User: My target is GlpE, a thiosulfate sulfurtransferase from Usitatibacter: MANAPVVREIPATELKAMFDRGETFELIDVRTRAERSIAEIHGSRLLDQGSYDALTQLDHDTPLVFTCHHGERSRQAAQHFAQLGFENVSNVSDGIDGWSLSVDPGVRRY
My starting binder is a nanobody: QVQLQESGGGLVQAGGSLRLSCAASGSTSSIIVMGWYRQAPGKEREFVAGIDSDGNTYYADSVKGRFTISRDNDTVYLQMNSLKPEDTAVYYCAAEASLGSGPVDNRFYWGQGTQVTVSS

A model of the two together, with the target as the first chain:
């Protein structure tokens, strides 16, 4: 039996708490470039070919946090990295929309 | 591969309107977003508007309420109303396409650009 990869589901408020505690992690935005042009979470990096290559070379105990608009696309990306062997993988379950609503109203909703 | 062909640019007086078109060809079923970027002389290329395969639309704040993006099959239109001299730029059609099975197999394609000039 293969072990199921585990992705933690966290709300945007927990992401804020992680920042406030000074935790070290990679915050990865899996949205389209069009969406990122509207708004972004400060400290996030877009998942593209270059950032993917860089991320897959990190030690597998590196904390990774994935986000998208509402949490669906980012869950799939998070599962992909967990299957690659990353041991500390989280998904922001309410995405940048939840971030705008509960953390930073200066981040534009769409 | 995706190829993009823009049309509809030109010279117009401030307050006027133009309609840009962008026809996509090639592997068009893989396109997840089509849209428009613009580049004024001496400035970086900036996002203008986009439409995804679900019909959601996205607009830069500087054009919201004046520009409307729409899609008919593989052709995307940008209706530009209440044009200002600040809208003068080369307008580029762009497409994001998902061409693989991984989270990073998106490709980004550009058209050749069409000049829009708004005289005061």
């Amino acid at each position: 039996m293969a072990n199921a990869p585990v992705v933690r589901e966290i709300p945007a408020t927990e992401l804020k708490a992680m920042f406030d505690r000074g935790e070290t992690f990679e915050l990865i935005d899996v949205r389209t470039r069009a969406e990122r042009s509207i708004a972004e979470i400060h400290g996030s990096r877009l998942l593209d070919q270059g950032s993917y290559d860089a991320l897959t070379q990190l030690d597998h105990d590196t904390p990774l946090v994935f986000t998208c608009h509402h949490g669906e696309r980012s869950r799939q990306a998070a599962q992909h990295f967990a299957q690659l062997g990353f041991e500390n993988v989280s998904n922001v379950s309410d995405g940048i929309d939840g971030w705008s609503l509960s953390v930073d109203p200066g981040v534009r909703r769409y | 591969q995706v190829q993009l062909q823009e049309s509809g640019g030109g010279l117009v007086q401030a307050g006027g309107s133009l309609r840009l078109s962008c026809a996509a060809s090639g592997s068009t079923s893989s396109i997840i977003v089509m849209g428009w970027y613009r580049q004024a002389p001496g400035k970086e290329r900036e996002f203008v508007a986009g439409i995804d395969s679900d019909g959601n639309t996205y607009y830069a704040d500087s054009v919201k309420g004046r520009f409307t993006i729409s899609r008919d099959n593989d052709t995307v239109y940008l209706q530009m109303n209440s044009l200002k001299p600040e809208d003068t730029a080369v307008y580029y059609c762009a497409a994001e396409a998902s061409l693989g099975s991984g989270p990073v197999d998106n490709r980004f394609y550009w058209g050749q650009g069409t000049q829009v000039t708004v005289s005061s």
How does it sit?

Advisor: Numbering each chain sequentially, binder V33, F47, E96 and F108 cover target T32, R33, A34, S37 and I38, with E96 hydrogen-bonding to the R33 and A34 backbone. Binder Y58 rests on target E35, I38 and Y110, while Y59 and D61 engage target R108. In CDR3, P103 and V104 reach target L47, D48, Y52 and H80. These structures and all binding outcomes are computed, not measured.

User: Is R107W an improvement for binding?

Advisor: No, it is predicted to be on par. In CDR3, R107 only grazes target Q49, and tryptophan finds no steady partner. Binder D61 stops packing against target R108, at no evident cost. The baseline stays.

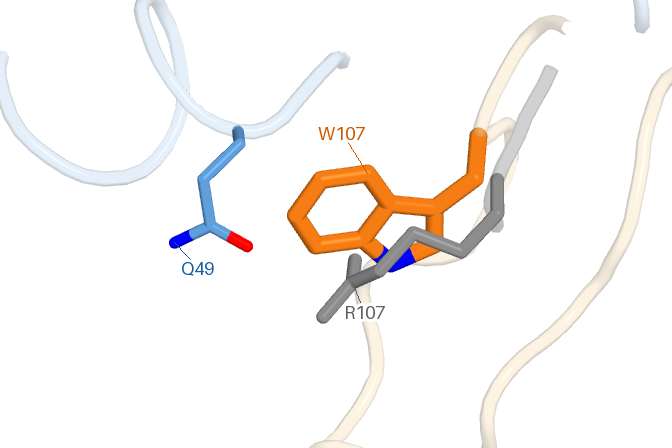
R107W near target Q49, with the old side chain gray, the new one orange and target residues blue. In every panel, a dashed line is a polar contact in that particular model; the text goes by what most predictions agree on, which may be fewer bonds.

User: How would binding shift with V104L+F108D?

Advisor: It is predicted to weaken sharply. In the baseline, V104 touches target L47, D48 and Y52, and F108 lies against target R33. The variant has no reliable pose, so neither mutation can be singled out, and both are dropped.

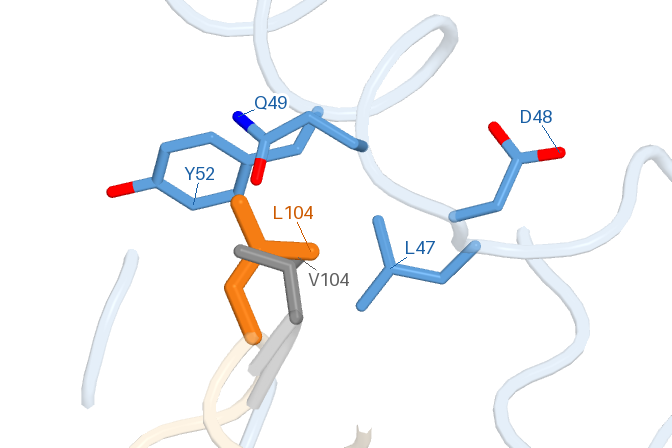
V104L with target L47, D48, Q49 and Y52.

User: Does V104A strengthen or weaken the complex?

Advisor: It strengthens the modelled complex and joins the baseline. Alanine keeps target D48 and Y52 but gives up L47. A smaller side chain might let the loop settle differently, though the contacts don't explain the gain.

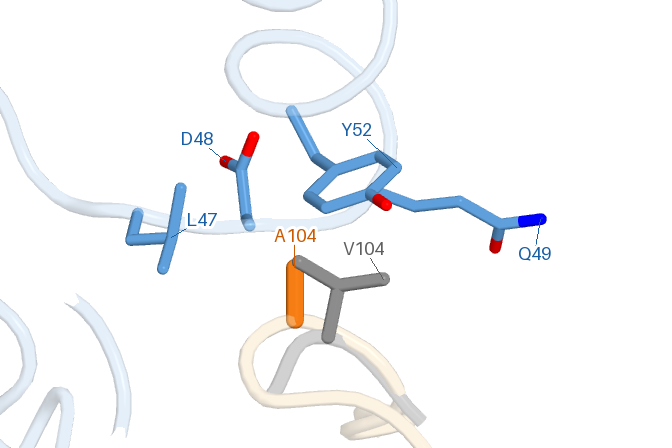
V104A with target L47, D48, Q49 and Y52.

User: Should I expect Y59W+D105F to leave binding intact, or change it?

Advisor: Expect a change for the better, and both mutations carry forward. In CDR2, Y59 by now only brushes target I38, whereas W59 makes a backbone hydrogen bond to target R108. D105 has no steady partner, but F105 spreads over target L47, D48, Q49 and Y52, as binder P103 leaves L47 and A104 leaves Y52. A ring plausibly suits this partly hydrophobic patch better than an acid near D48, though either mutation could supply the gain.

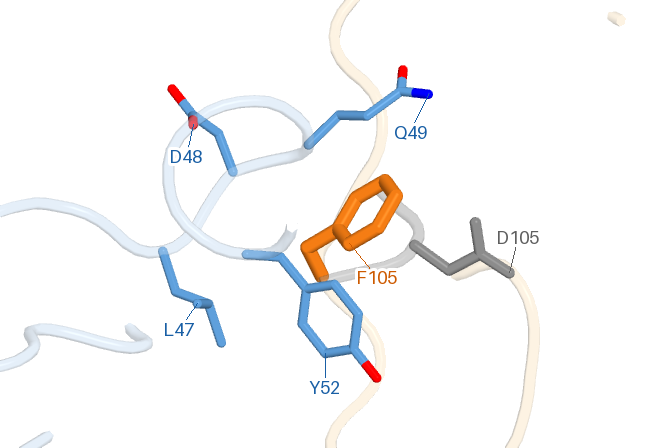
D105F with target L47, D48, Q49 and Y52.

User: Is V33W a neutral change?

Advisor: No, it is predicted to be severely detrimental, so V33 stays. This CDR1 valine sits against target T32, while tryptophan meets A34 and the pose shifts. Binder F47, Y58 and F105 lose target A34, E35 and L47, respectively. New hydrogen bonds to target S37 and Q49 don't compensate. The ring is probably too bulky here.

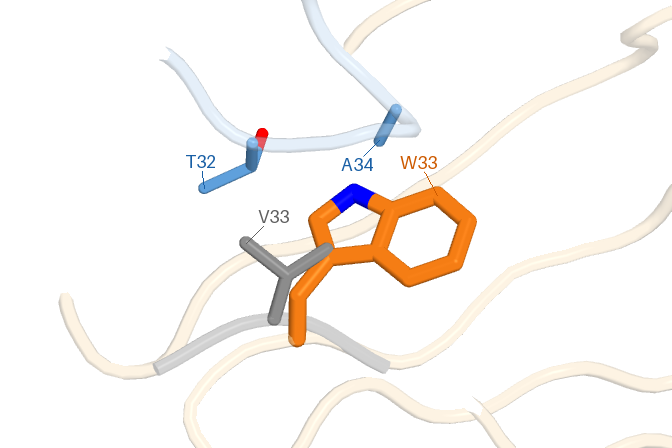
V33W with target T32 and A34.

User: Does A104W+F108M improve on the baseline?

Advisor: Yes, it is a predicted improvement, and both enter the baseline. A104 has no steady contact at this stage, while W104 reaches target L47, Y52 and H80. Methionine lies against target R33, as phenylalanine does. Binder P103 regains L47, and F105 releases L47, D48 and Q49. The broad ring may take over as the loop's anchor, but its contribution isn't isolated.

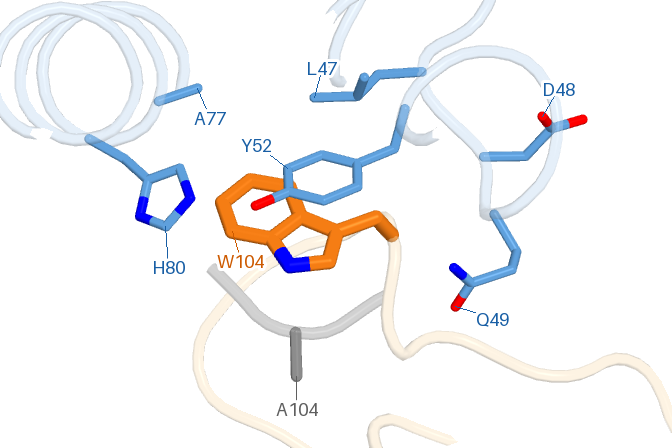
A104W with target L47, Y52 and H80, the old binder laid onto the new pose.

User: What would Y58G+M108I do to binding?

Advisor: It would likely weaken it greatly, so the baseline holds. Y58 covers target E35, I38 and Y110, whereas glycine scarcely reaches I38 and R108. Isoleucine keeps methionine's contact with target R33. The pose moves, binder P103 loses L47, and W104 trades Y52 for Q76. Removing the tyrosine ring is the likelier cause.

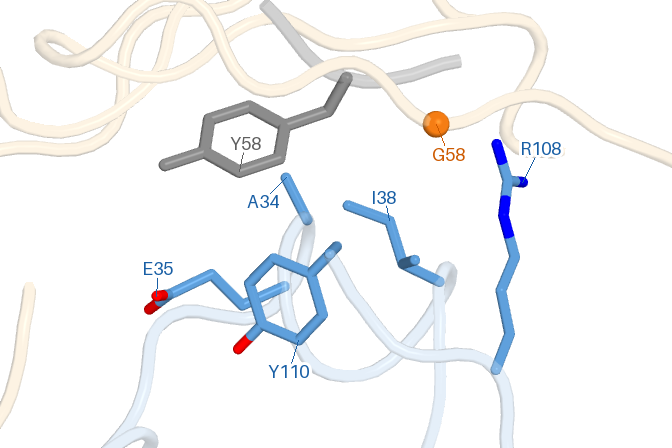
Y58G with target E35, I38, R108 and Y110.

User: Does Y58R+P103G strengthen the complex or weaken it?

Advisor: It weakens the predicted complex and is dropped. Arginine keeps target I38 and Y110 but loses E35, despite their opposite charges. Glycine gives up proline's contact with target L47, and binder W104 also leaves L47, for Q76 and A77. Poorer packing at 58 or a floppier CDR3 could be responsible.

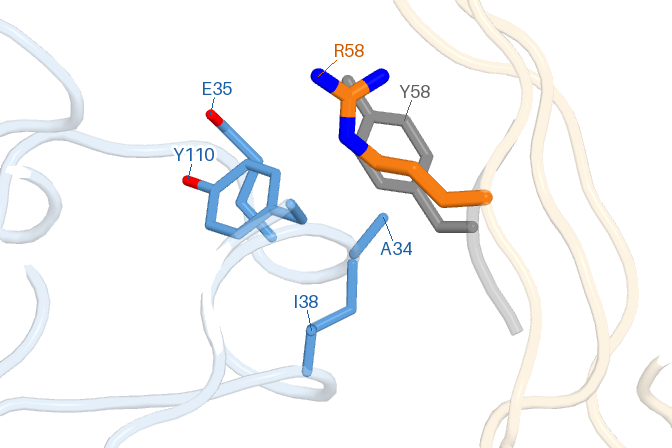
Y58R with target E35, I38 and Y110.

User: Should I expect W104L+M108Y to change binding?

Advisor: Yes, expect a change for the worse, leaving the baseline in place. Leucine keeps target H80 but loses L47 and Y52, while tyrosine replaces methionine against target R33. Binder F105 returns to L47, D48 and Q49, and P103 leaves L47. That rearrangement may fit less well, but the mutations' effects can't be separated.

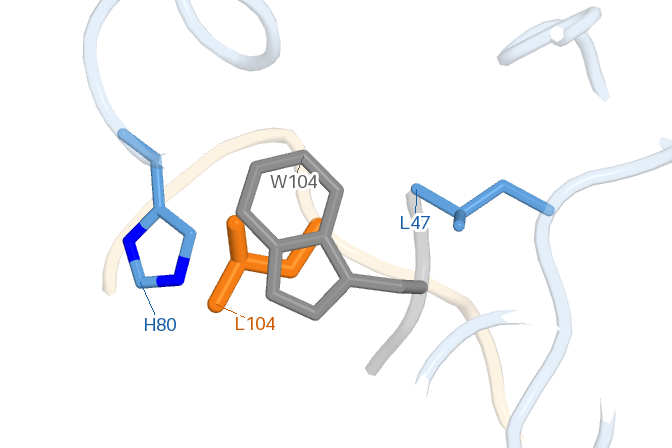
W104L with target L47 and H80, the old binder laid onto the new pose.

User: Is Y58F+E96H neutral for binding?

Advisor: No, it is predicted to be very harmful and isn't kept. Phenylalanine retains target E35 and I38 but swaps Y110 for A34. At 96 in CDR3, histidine keeps target T32 but loses glutamate's packing and backbone hydrogen bond with R33. A carboxylate is well suited to accepting backbone hydrogen bonds beside an arginine, so its loss may matter, as may the missing tyrosine hydroxyl.

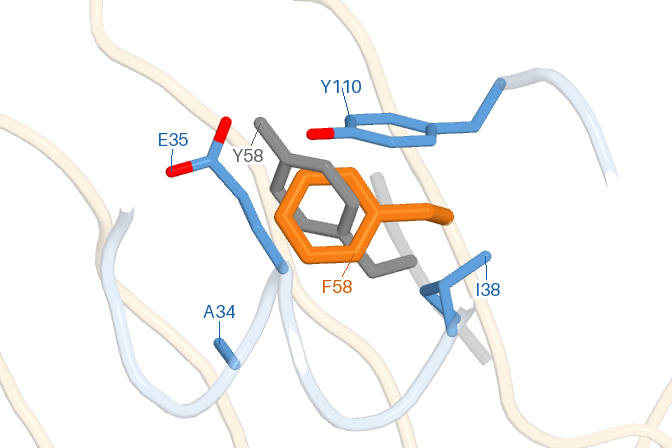
Y58F with target A34, E35, I38 and Y110.

User: Is T57I an improvement?

Advisor: No, it is predicted to be level with the baseline, which stays. Neither side chain at this CDR2 position steadily touches the target, so the added hydrophobic surface apparently has nothing to meet.

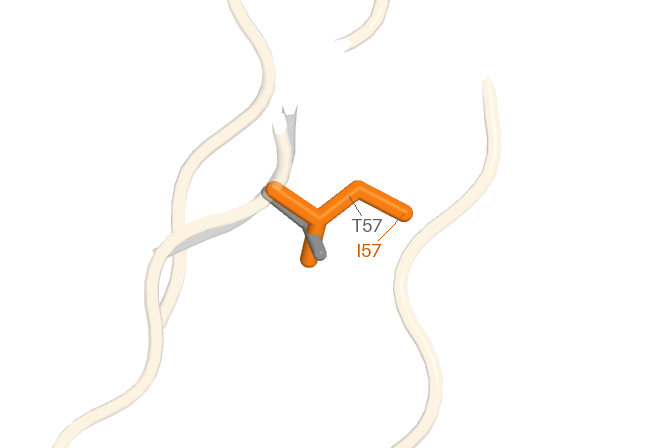
T57I, with no target residue close enough to draw.

User: How would binding respond to W104F+M108D?

Advisor: It would probably not shift, so the baseline is unchanged. Phenylalanine keeps target H80 and exchanges L47 and Y52 for Q76 and A77, while binder F105 picks up L47 and P103 moves to Y52. Aspartate replaces methionine's packing with a salt bridge to target R33. An acid at 108 is therefore tolerated in this setting, unlike in the earlier pairing with V104L.

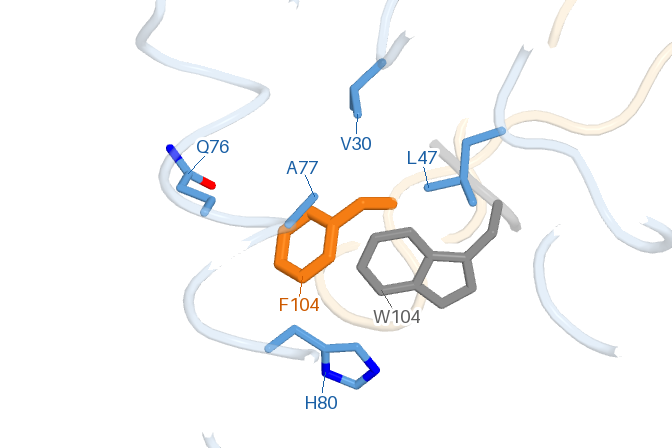
W104F with target L47, Q76, A77 and H80, the old binder laid onto the new pose.

User: Does V33Y+Y58Q make the complex stronger or weaker?

Advisor: Much weaker in the prediction, and both are discarded. V33 normally meets target T32, and Y58 spans E35, I38 and Y110, but this variant has no dependable pose. Crowding at 33 and losing the ring at 58 would each fit earlier trials.

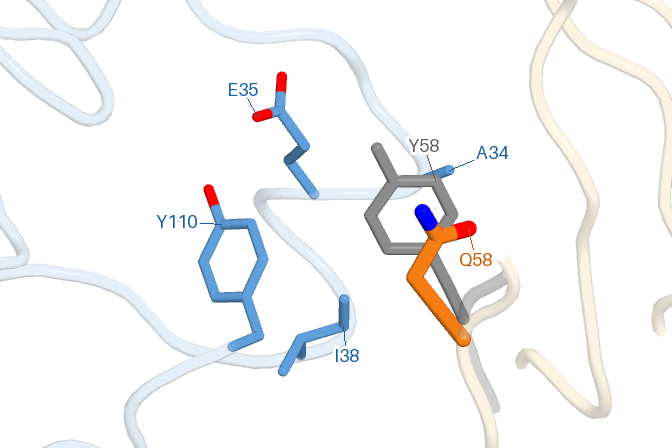
Y58Q with target E35, I38 and Y110.

User: Would you expect E96W to leave binding intact?

Advisor: No, expect a large change for the worse, so E96 stays. Glutamate fits against target T32 and R33 and bonds to the R33 backbone, while tryptophan yields no credible pose. This lone mutation shows that the position matters, probably because a bulky ring can't replace that polar fit.

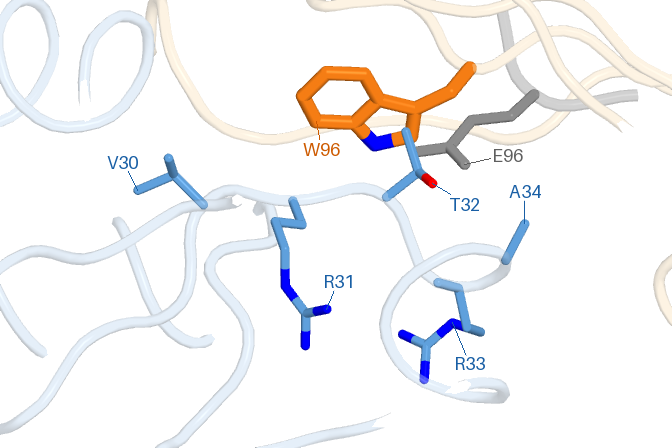
E96W with target T32, R33 and A34.

User: Is W104V+M108E a neutral change?

Advisor: Yes, it is predicted to be neutral and isn't adopted. Valine touches target A77 and H80, giving up L47 and Y52, while binder P103 moves from L47 to Y52. Glutamate packs against target R33 like methionine and adds a salt bridge. That charge pairing may offset the smaller side chain at 104.

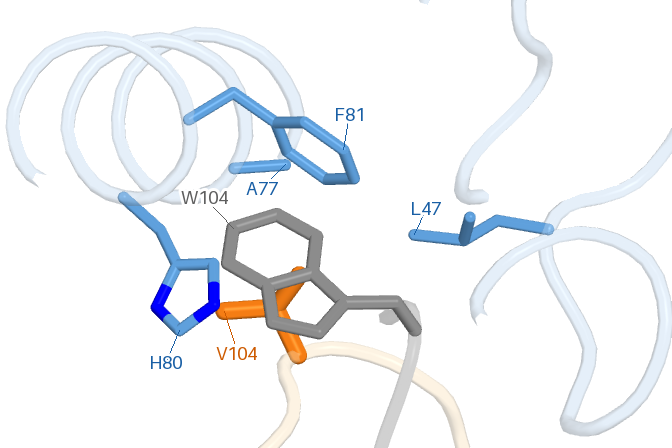
W104V with target L47, A77 and H80, the old binder laid onto the new pose.

User: Does E96Y+M108W beat the baseline?

Advisor: No, it is a big predicted step backward and is dropped. E96 and M108 both lie against target R33, and with rings in their places no trustworthy pose emerges. Losing E96 could be enough, which leaves tryptophan's own effect at 108 unknown.

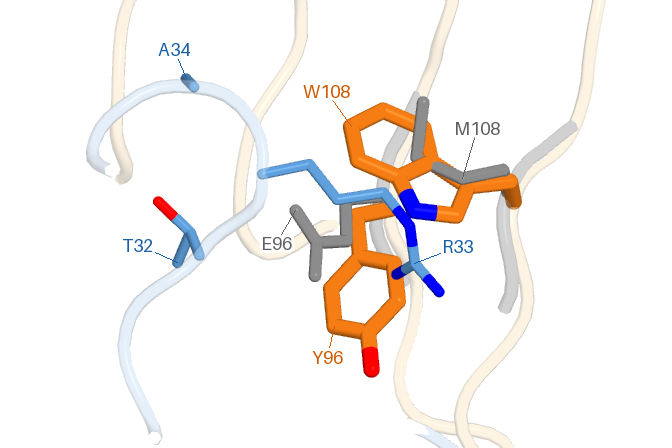
E96Y+M108W with target T32, R33 and A34, the variant laid onto the earlier design's pose.

User: Which design comes out best?

Advisor: The one carrying Y59W+V104W+D105F+F108M relative to the start. It is predicted to bind far better, with a confidently modelled interface.
Its sequence is: QVQLQESGGGLVQAGGSLRLSCAASGSTSSIIVMGWYRQAPGKEREFVAGIDSDGNTYWADSVKGRFTISRDNDTVYLQMNSLKPEDTAVYYCAAEASLGSGPWFNRMYWGQGTQVTVSS

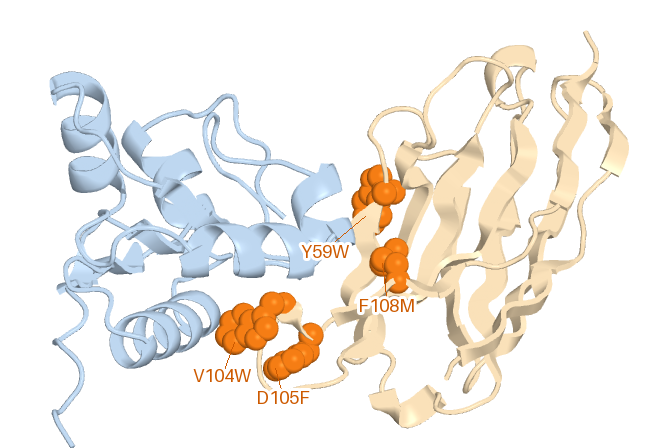
The final complex, with the target pale blue, the binder pale orange and side chains that differ from the start as orange spheres.

User: What does this target want from a binder?

Advisor: The predictions favor glutamate at binder 96 against the target R33 backbone, a compact valine at 33 against T32, and tyrosine at 58 across E35, I38 and Y110. Binder F47 covers target A34, S37 and I38, while the W59 backbone and D61 hold target R108, though F47 and D61 are never varied.

In CDR3, they favor P103 and W104 on the patch formed by target L47, Y52 and H80. F105 arrives with a gain but has no steady contact in the best design. Binder 108 suits methionine against target R33, and an acid there does about as well when paired with phenylalanine or valine at 104.

They argue against large rings at binder 33 or 96, and against replacing Y58, although that position only changes alongside another. Added hydrophobic surface at 57 or 107 brings no predicted benefit.